# Nanobody substitutions against an Alba protein

The surface covered by this nanobody is mostly helical, with hydrophobic side chains lying beside a few charged ones and with loops and a little strand at its edges. It belongs to the DNA/RNA-binding protein Alba from Nitrososphaeria, and the sequence used may be a single domain of that protein. All structures here are predictions, and every effect on binding is read from the modelled interface rather than measured.

Target sequence: MPKKNSNYNAPDDPEESKPEAPAQATPPAEKAPQEAKTERRFPPNHIYVGKKPIMSYAMSALIQLTQSEKIIIKARGMAISRAVDVAEIVTKRLGNNAFAVKDIRIDTELVGSGEESRNVSTIEIVVGKK

Starting nanobody: QVQLQESGGGLVQAGGSLRLSCAASGRTSSIVSIGWFRQAPGKEREFVATVIRIVGRIVYADFVKGRFTLSRDNAKNMVYLQMNSLKPEDTAVYYCGAIDINSDSLSYNDADYWGQGTQVTVSS

Structure prediction before any mutation:
Amino acid sequence: MPKKNSNYNAPDDPEESKPEAPAQATPPAEKAPQEAKTERRFPPNHIYVGKKPIMSYAMSALIQLTQSEKIIIKARGMAISRAVDVAEIVTKRLGNNAFAVKDIRIDTELVGSGEESRNVSTIEIVVGKK
Amino acid sequence: QVQLQESGGGLVQAGGSLRLSCAASGRTSSIVSIGWFRQAPGKEREFVATVIRIVGRIVYADFVKGRFTLSRDNAKNMVYLQMNSLKPEDTAVYYCGAIDINSDSLSYNDADYWGQGTQVTVSS
């Protein structure tokens, strides 16, 4: 839902609507161990942080780490701080020495189209087994 | 709404063992972690051990050093803490704590639901 000019558009701001997906429903069955499938909107070992609860993303990350040696937590714009929170939960609160941040990359990405496009900051946080 | 009830505390001599139990009831489907915390007089509550339910990962605080073992019985919504080789510094109120999927806290020592606590006293 990239918004130009932060106009969230409709008065019926869906605000991602209802939080649904508790952790148990979070992981679509992904197949990082057999191989990264690309038929999804996002690669299986990438966690794209949006507006769901931070703990929900952390649960997805922990599930992916049972199937992959590493994952990438990604976000852009104002979600960047939330991506950092997810990485901290996974490596500190819930990981307790099993996982570590391996790399952090920052960049700029063009979002939107035409004259409405904007450059936004991005982050990729690589988390892996120690 | 989740209710947690601890049991199993008591007085034991150093070197002894106790087994604590935590019964979880209510709407537990949103709970991602259930575990144990403790608070000694005059100190802050500290994490002891937890199980992350969806992946079955058990996490222990460093001071445990293999002396405590966490286990669970999913059919009964029970989590247990077997405490062996107890030392006087293990004396504390032990709390069961549960983390909700909607938690925003980053703190090791935080949970969304707490039990009433059970006293463990280890005499020298």
């Amino acid at each position: 839902m990239p918004k130009k000019n932060s106009n969230y558009n409709a008065p019926d701001d869906p605000e991602e609507s209802k939080p649904e997906a508790p952790a148990q429903a979070t992981p679509p069955a992904e197949k990082a161990p057999q191989e990264a499938k690309t038929e999804r909107r996002f690669p299986p070992n990438h966690i794209y942080v949006g507006k769901k609860p931070i703990m929900s993303y952390a649960m997805s990350a922990l599930i992916q780490l049972t199937q992959s040696e590493k994952i990438i937590i990604k976000a852009r714009g104002m979600a960047i701080s939330r991506a950092v929170d997810v990485a901290e939960i996974v490596t500190k609160r819930l990981g307790n020495n099993a996982f570590a941040v391996k790399d952090i990359r920052i960049d700029t990405e063009l979002v939107g189209s035409g004259e409405e496009s904007r450059n936004v900051s991005t982050i990729e946080i690589v988390v892996g087994k120690k | 709404q989740v209710q947690l009830q601890e049991s199993g505390g008591g007085l034991v001599q150093a070197g002894g063992s106790l087994r604590l139990s935590c019964a979880a009831s209510g709407r537990t489907s949103s709970i991602v972690s259930i575990g144990w915390f403790r608070q000694a007089p005059g100190k802050e509550r500290e994490f002891v051990a937890t199980v992350i339910r969806i992946v079955g990962r058990i996490v222990y605080a460093d001071f445990v050093k293999g002396r405590f073992t966490l286990s669970r019985d999913n059919a009964k919504n029970m989590v247990y803490l077997q405490m062996n080789s107890l030392k006087p510094e293990d004396t504390a109120v032990y709390y069961c704590g549960a983390i909700d999927i909607n938690s925003d806290s980053l703190s090791y020592n935080d949970a969304d639901y707490w039990g009433q606590g059970t006293q463990v006293t280890v005499s020298s």

Residues are numbered sequentially along each chain, without an antibody numbering scheme. In the starting model, the binder's V32 in CDR1 and several CDR2 residues cover the target's M55, M59, L62, I63, L94 and F99. CDR3 reaches the target's P53, S56, D85, I89, K92 and R93.

Each candidate makes one substitution in the reference, meaning the best design up to that point. The starting nanobody is the first reference.

## Candidate 1: L106->V

Shortening this CDR3 side chain with L106->V is predicted to be harmless, but brings no gain. Valine rests against the target's D85 and I89 just as leucine does, and the binder's D104 picks up a salt bridge with the target's R82. The site seems not to need the full reach of leucine. The reference keeps L106.

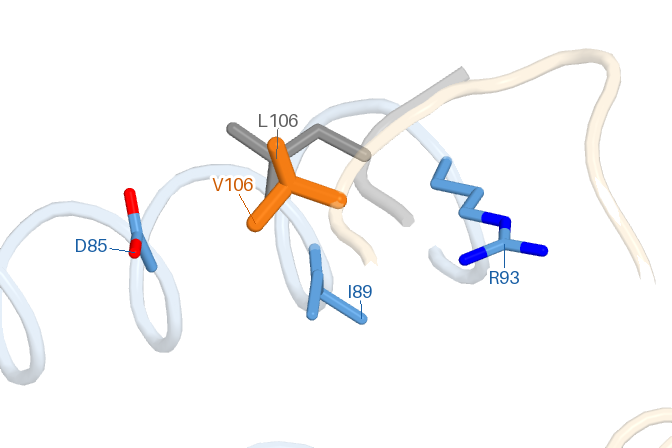
L106->V beside the target's D85, I89 and R93, with the old side chain in gray, the new one in orange and target residues in blue. Dashes in these pictures mark polar contacts in a single prediction; the discussion ignores those that don't recur across predictions.

## Candidate 2: S30->N

With S30->N in CDR1, the design scores level with the reference. Neither serine nor asparagine holds a lasting contact with the target, so trading one small polar residue for another plausibly goes unnoticed at the interface. S30 stays.

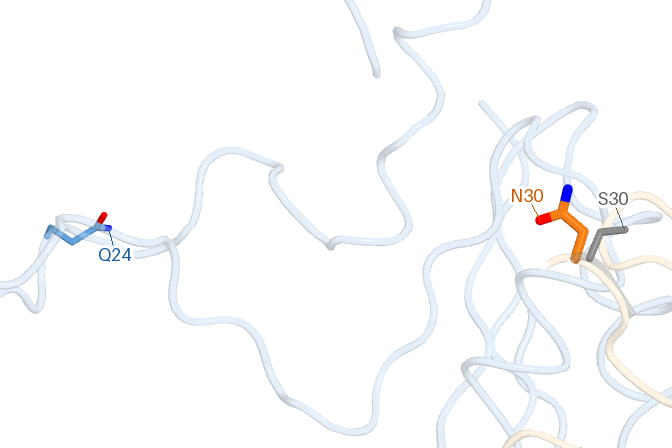
S30->N, shown with the target's Q24.

## Candidate 3: D100->I

The CDR3 substitution D100->I is expected to hurt badly. The aspartate only grazes the target's M55, yet with isoleucine the model cannot place the binder reliably. So slight a contact does not explain the loss. One possibility is that the aspartate helps shape CDR3 in a way that a branched hydrophobic residue cannot. The substitution is dropped.

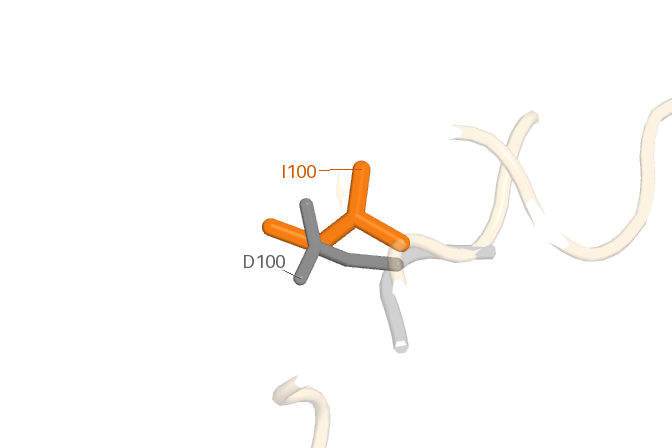
D100->I, with the variant laid onto the earlier design's pose and no target residue near enough to draw.

## Candidate 4: R57->F

R57->F, in CDR2, comes out ahead in the prediction. Arginine lies against the target's F99 alone, while phenylalanine keeps that contact and extends to the target's L62, T66 and G95. An aromatic ring probably suits this largely nonpolar patch better than a flexible chain with a charged tip.

The gain comes even though the binder's I52 loses touch with the target's L62, and the binder's Y108 gives up its hydrogen bond to the backbone of the target's K92. This candidate becomes the reference.

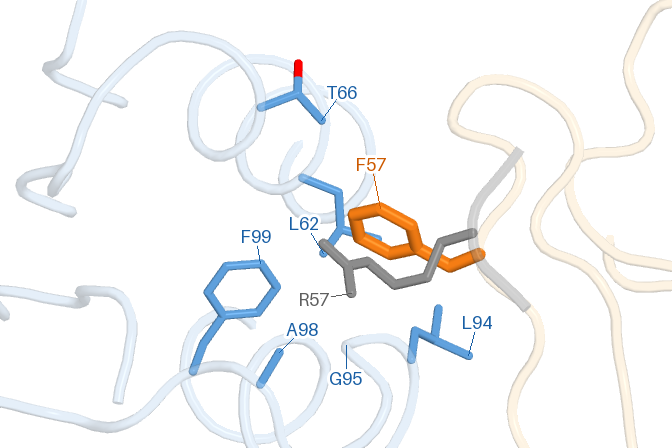
R57->F among the target's L62, T66, L94, G95, A98 and F99.

## Candidate 5: I52->E

Placing a charge in CDR2 with I52->E gives a much poorer predicted binder. Isoleucine sits against the target's M59 and L94. Glutamate keeps L94 but exchanges M59 for L62, and the binder settles in a different position. A carboxylate among these hydrophobic residues would give up water with no charged partner in return, which is a likely cause.

Elsewhere, the binder's V59 leaves the target's L94 and its I101 leaves the target's S56. The binder's I99 moves from the target's M55 to R93, and Y108 recovers its hydrogen bond to the target backbone, but these do not compensate. I52 is retained.

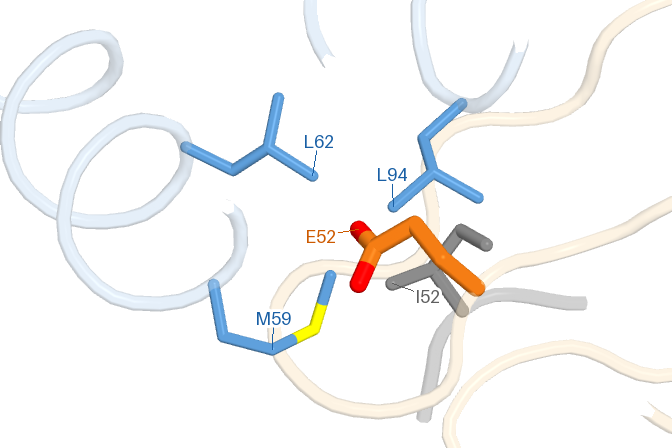
I52->E with the target's M59, L62 and L94.

## Candidate 6: Y108->R

The design carrying Y108->R in CDR3 scores above the reference. Both side chains lie against the target's R93, so the visible differences are at neighbouring positions. The binder's I99 now meets the target's R93, its I101 reaches the target's M55, and its S103 forms a hydrogen bond with R93. A backbone hydrogen bond from the binder's S103 to the target's M55 disappears, as does a bond from the binder's D104 to the backbone of the target's I54.

Charge attraction is an unlikely explanation, since the partner is another arginine. Removing the tyrosine ring may instead let the loop settle more comfortably. R108 joins F57 in the new reference.

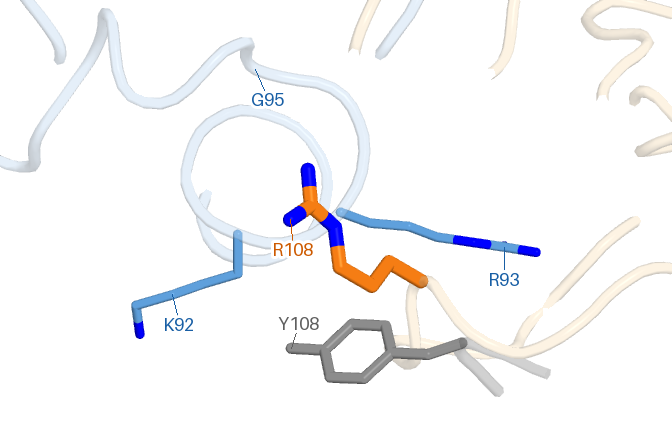
Y108->R next to the target's K92, R93 and G95.

## Candidate 7: I52->F

I52->F is predicted to be very harmful. In the current reference, isoleucine touches the target's M59, L62 and L94, and phenylalanine touches the same residues, so the contacts give no reason for the drop. Taken with the glutamate result, it suggests that this CDR2 position needs the right shape as well as nonpolar character, and that a rigid ring fits poorly. The reference keeps isoleucine.

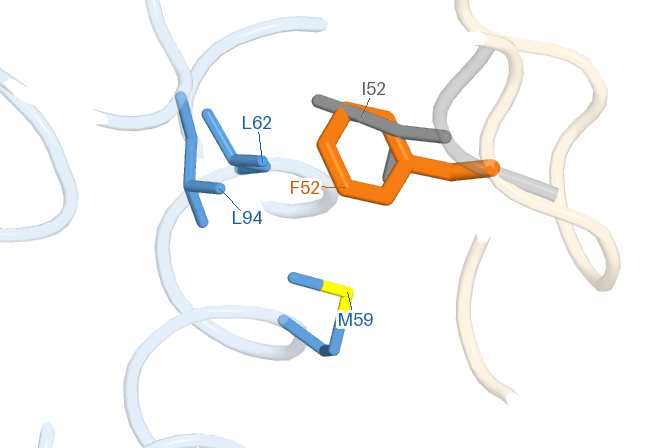
I52->F against the target's M59, L62 and L94.

## Candidate 8: L106->K

The prediction finds little difference between L106->K and the reference. Leucine here lies along the target's D85, E88 and I89, whereas lysine concentrates on D85 and forms a salt bridge with it. The binder also shifts. Its CDR3 regains contacts with the target's P53 and the backbone of I54 and M55, while losing those that appeared with R108.

The ion pair may simply offset the lost nonpolar contact. With leucine, valine and lysine all tolerated, this position looks permissive. Lysine is not carried forward.

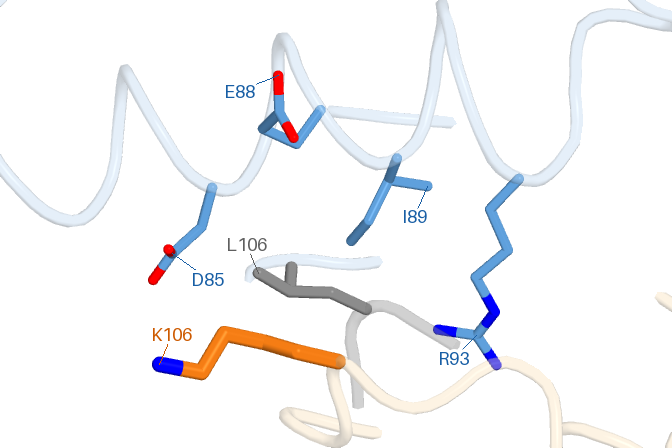
L106->K near the target's D85, E88, I89 and R93.

## Candidate 9: S103->Y

S103->Y, in CDR3, falls far behind in the prediction. Serine makes a hydrogen bond with the target's R93, and tyrosine loses it while only brushing the target's M55. The missing bond is probably not the whole story, because the previous candidate loses it too without a penalty. A large ring may be hard to accommodate in this part of the loop. S103 remains.

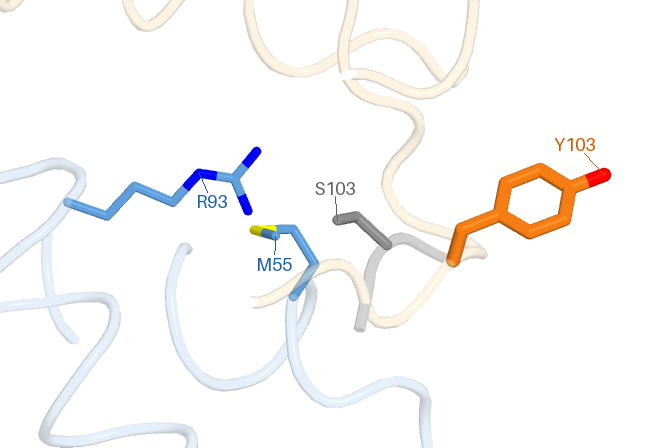
S103->Y with the target's M55 and R93.

## Candidate 10: V32->R

In CDR1, V32->R scores far below the reference. Valine nestles against the target's M55 and M59, while the arginine variant yields no dependable binding arrangement whose contacts could be read. A long, charged side chain presumably cannot substitute for a compact hydrophobic one against these methionines. Valine is kept.

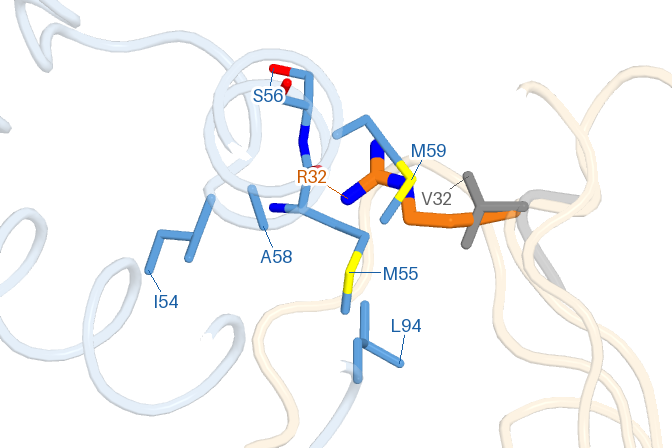
V32->R, with the variant laid onto the earlier design's pose, beside the target's I54, M55, S56, A58, M59 and L94.

## Candidate 11: A111->I

Enlarging a CDR3 alanine with A111->I is expected to hurt a great deal. Alanine makes only glancing contact with the target's R93, and isoleucine has no persistent partner on the target. The binder's R108 gains a hydrogen bond to the target's N96, while its I101 loses the target's S56. These changes elsewhere suggest that the added bulk disturbs the loop. The substitution is not kept.

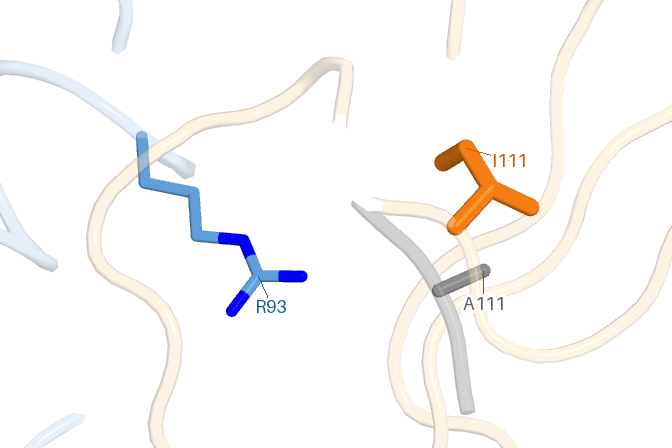
A111->I and the target's R93.

## Candidate 12: A111->L

A111->L makes a far poorer predicted binder than the reference. Leucine skims the target's R93 much as alanine does, and the binder's R108 gains a hydrogen bond to the backbone of the target's K92. Nothing in these contacts accounts for the decline. Since isoleucine and leucine branch differently but fare alike, size is the more likely problem. A111 stays.

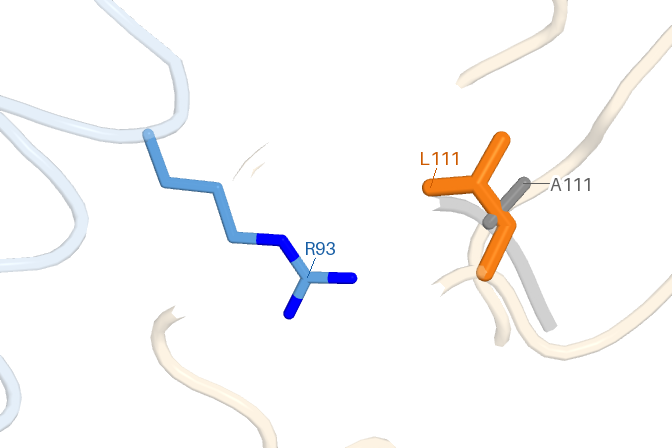
A111->L near the target's R93, with the old binder laid onto the new pose.

## Candidate 13: R108->P

R108->P is predicted to be roughly neutral. Arginine lies against the target's R93, which proline hardly reaches. The binder's N102 gains contact with the target's P53, while the I99, I101 and S103 contacts that arrived with R108 are lost.

Neither those contacts nor the positive charge therefore seems essential. The earlier gain at this position may owe more to removing tyrosine than to adding arginine. The reference retains R108.

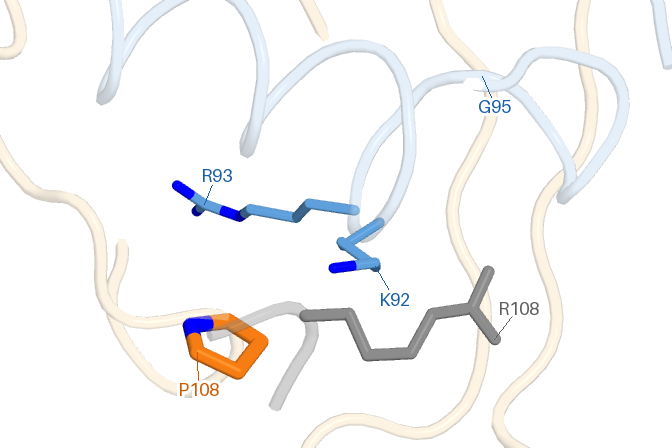
R108->P beside the target's K92, R93 and G95.

## Candidate 14: I101->Y

The CDR3 substitution I101->Y scores about the same as the reference. Isoleucine contacts the target's M55 and S56, and tyrosine keeps S56 while trading M55 for P53. There appears to be room for a ring at this edge of the site, with one nonpolar contact standing in for another. I101 is left in place.

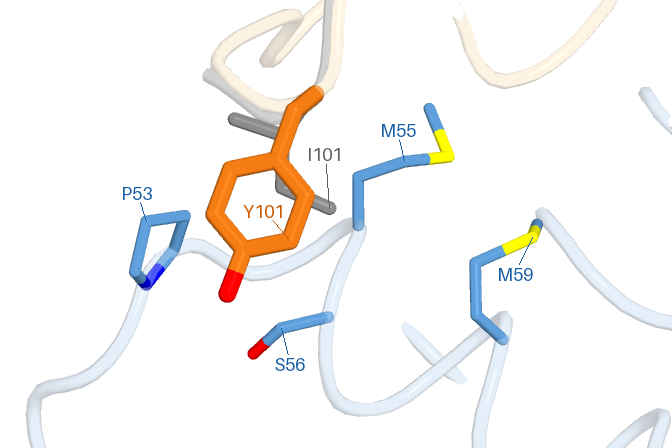
I101->Y with the target's P53, M55, S56 and M59.

## Candidate 15: S107->D

S107->D, in CDR3, is expected to help. Serine and aspartate both make a backbone hydrogen bond to the target's R93, and the binder's overall placement changes. That shared bond does not explain the improvement. A negative charge could suit a region containing the target's K92 and R93, or could alter the loop's shape, but the model shows no salt bridge from the aspartate. This candidate becomes the reference.

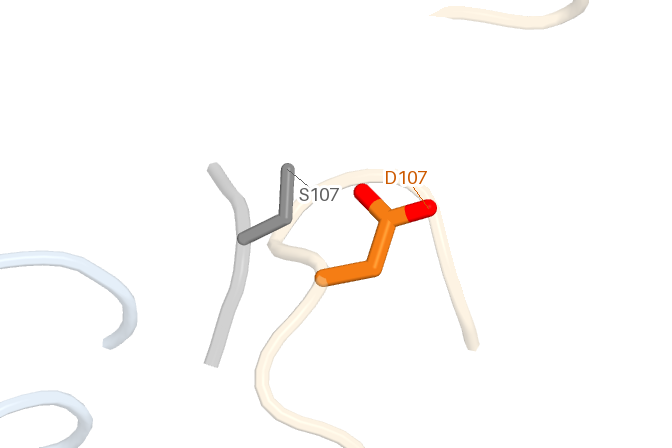
S107->D, with no target residue close enough to be drawn.

## The final design

The best design combines R57->F, Y108->R and S107->D. It is a far better predicted binder than the starting nanobody, and its interface is modelled with confidence.

Final nanobody: QVQLQESGGGLVQAGGSLRLSCAASGRTSSIVSIGWFRQAPGKEREFVATVIRIVGFIVYADFVKGRFTLSRDNAKNMVYLQMNSLKPEDTAVYYCGAIDINSDSLDRNDADYWGQGTQVTVSS

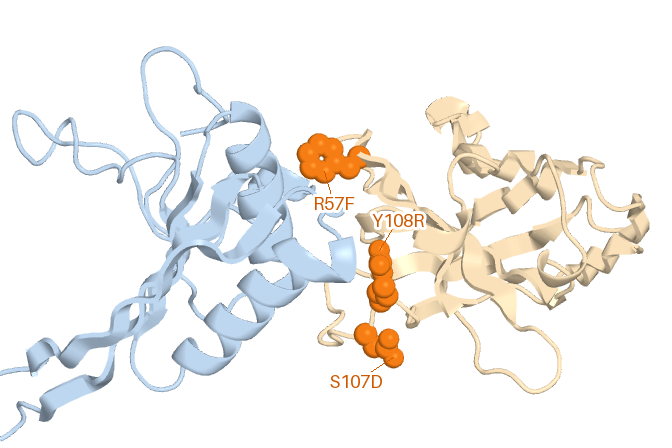
The whole final complex, with the target in pale blue, the binder in pale orange and the side chains that differ from the start as orange spheres.

## What this target wants from a binder

The predictions favor well-fitted nonpolar side chains over the target's hydrophobic patch. That means a compact V32 against the target's M55 and M59, an aliphatic I52 against its M59, L62 and L94, and an aromatic F57 across its L62, T66 and F99. The binder's I54 and V55 cover the target's I63, and its framework D62 forms a hydrogen bond with the target's N97, though these positions are untested.

The other anchor is the target's R93. In the final model it makes backbone hydrogen bonds with the binder's S105, D107 and D110, bonds with S103, and is flanked by I99 and R108. Within this loop, the predictions favor aspartate at 107, arginine or proline over tyrosine at 108, small residues at 103 and 111, and keeping D100. Binder positions 30, 101 and 106 tolerate the alternatives tried.

The predictions argue against arginine at binder position 32, a charge or ring at 52, isoleucine at 100, and added bulk at 103 or 111. Even positions that scarcely meet the target, such as 100 and 111, can be costly to change.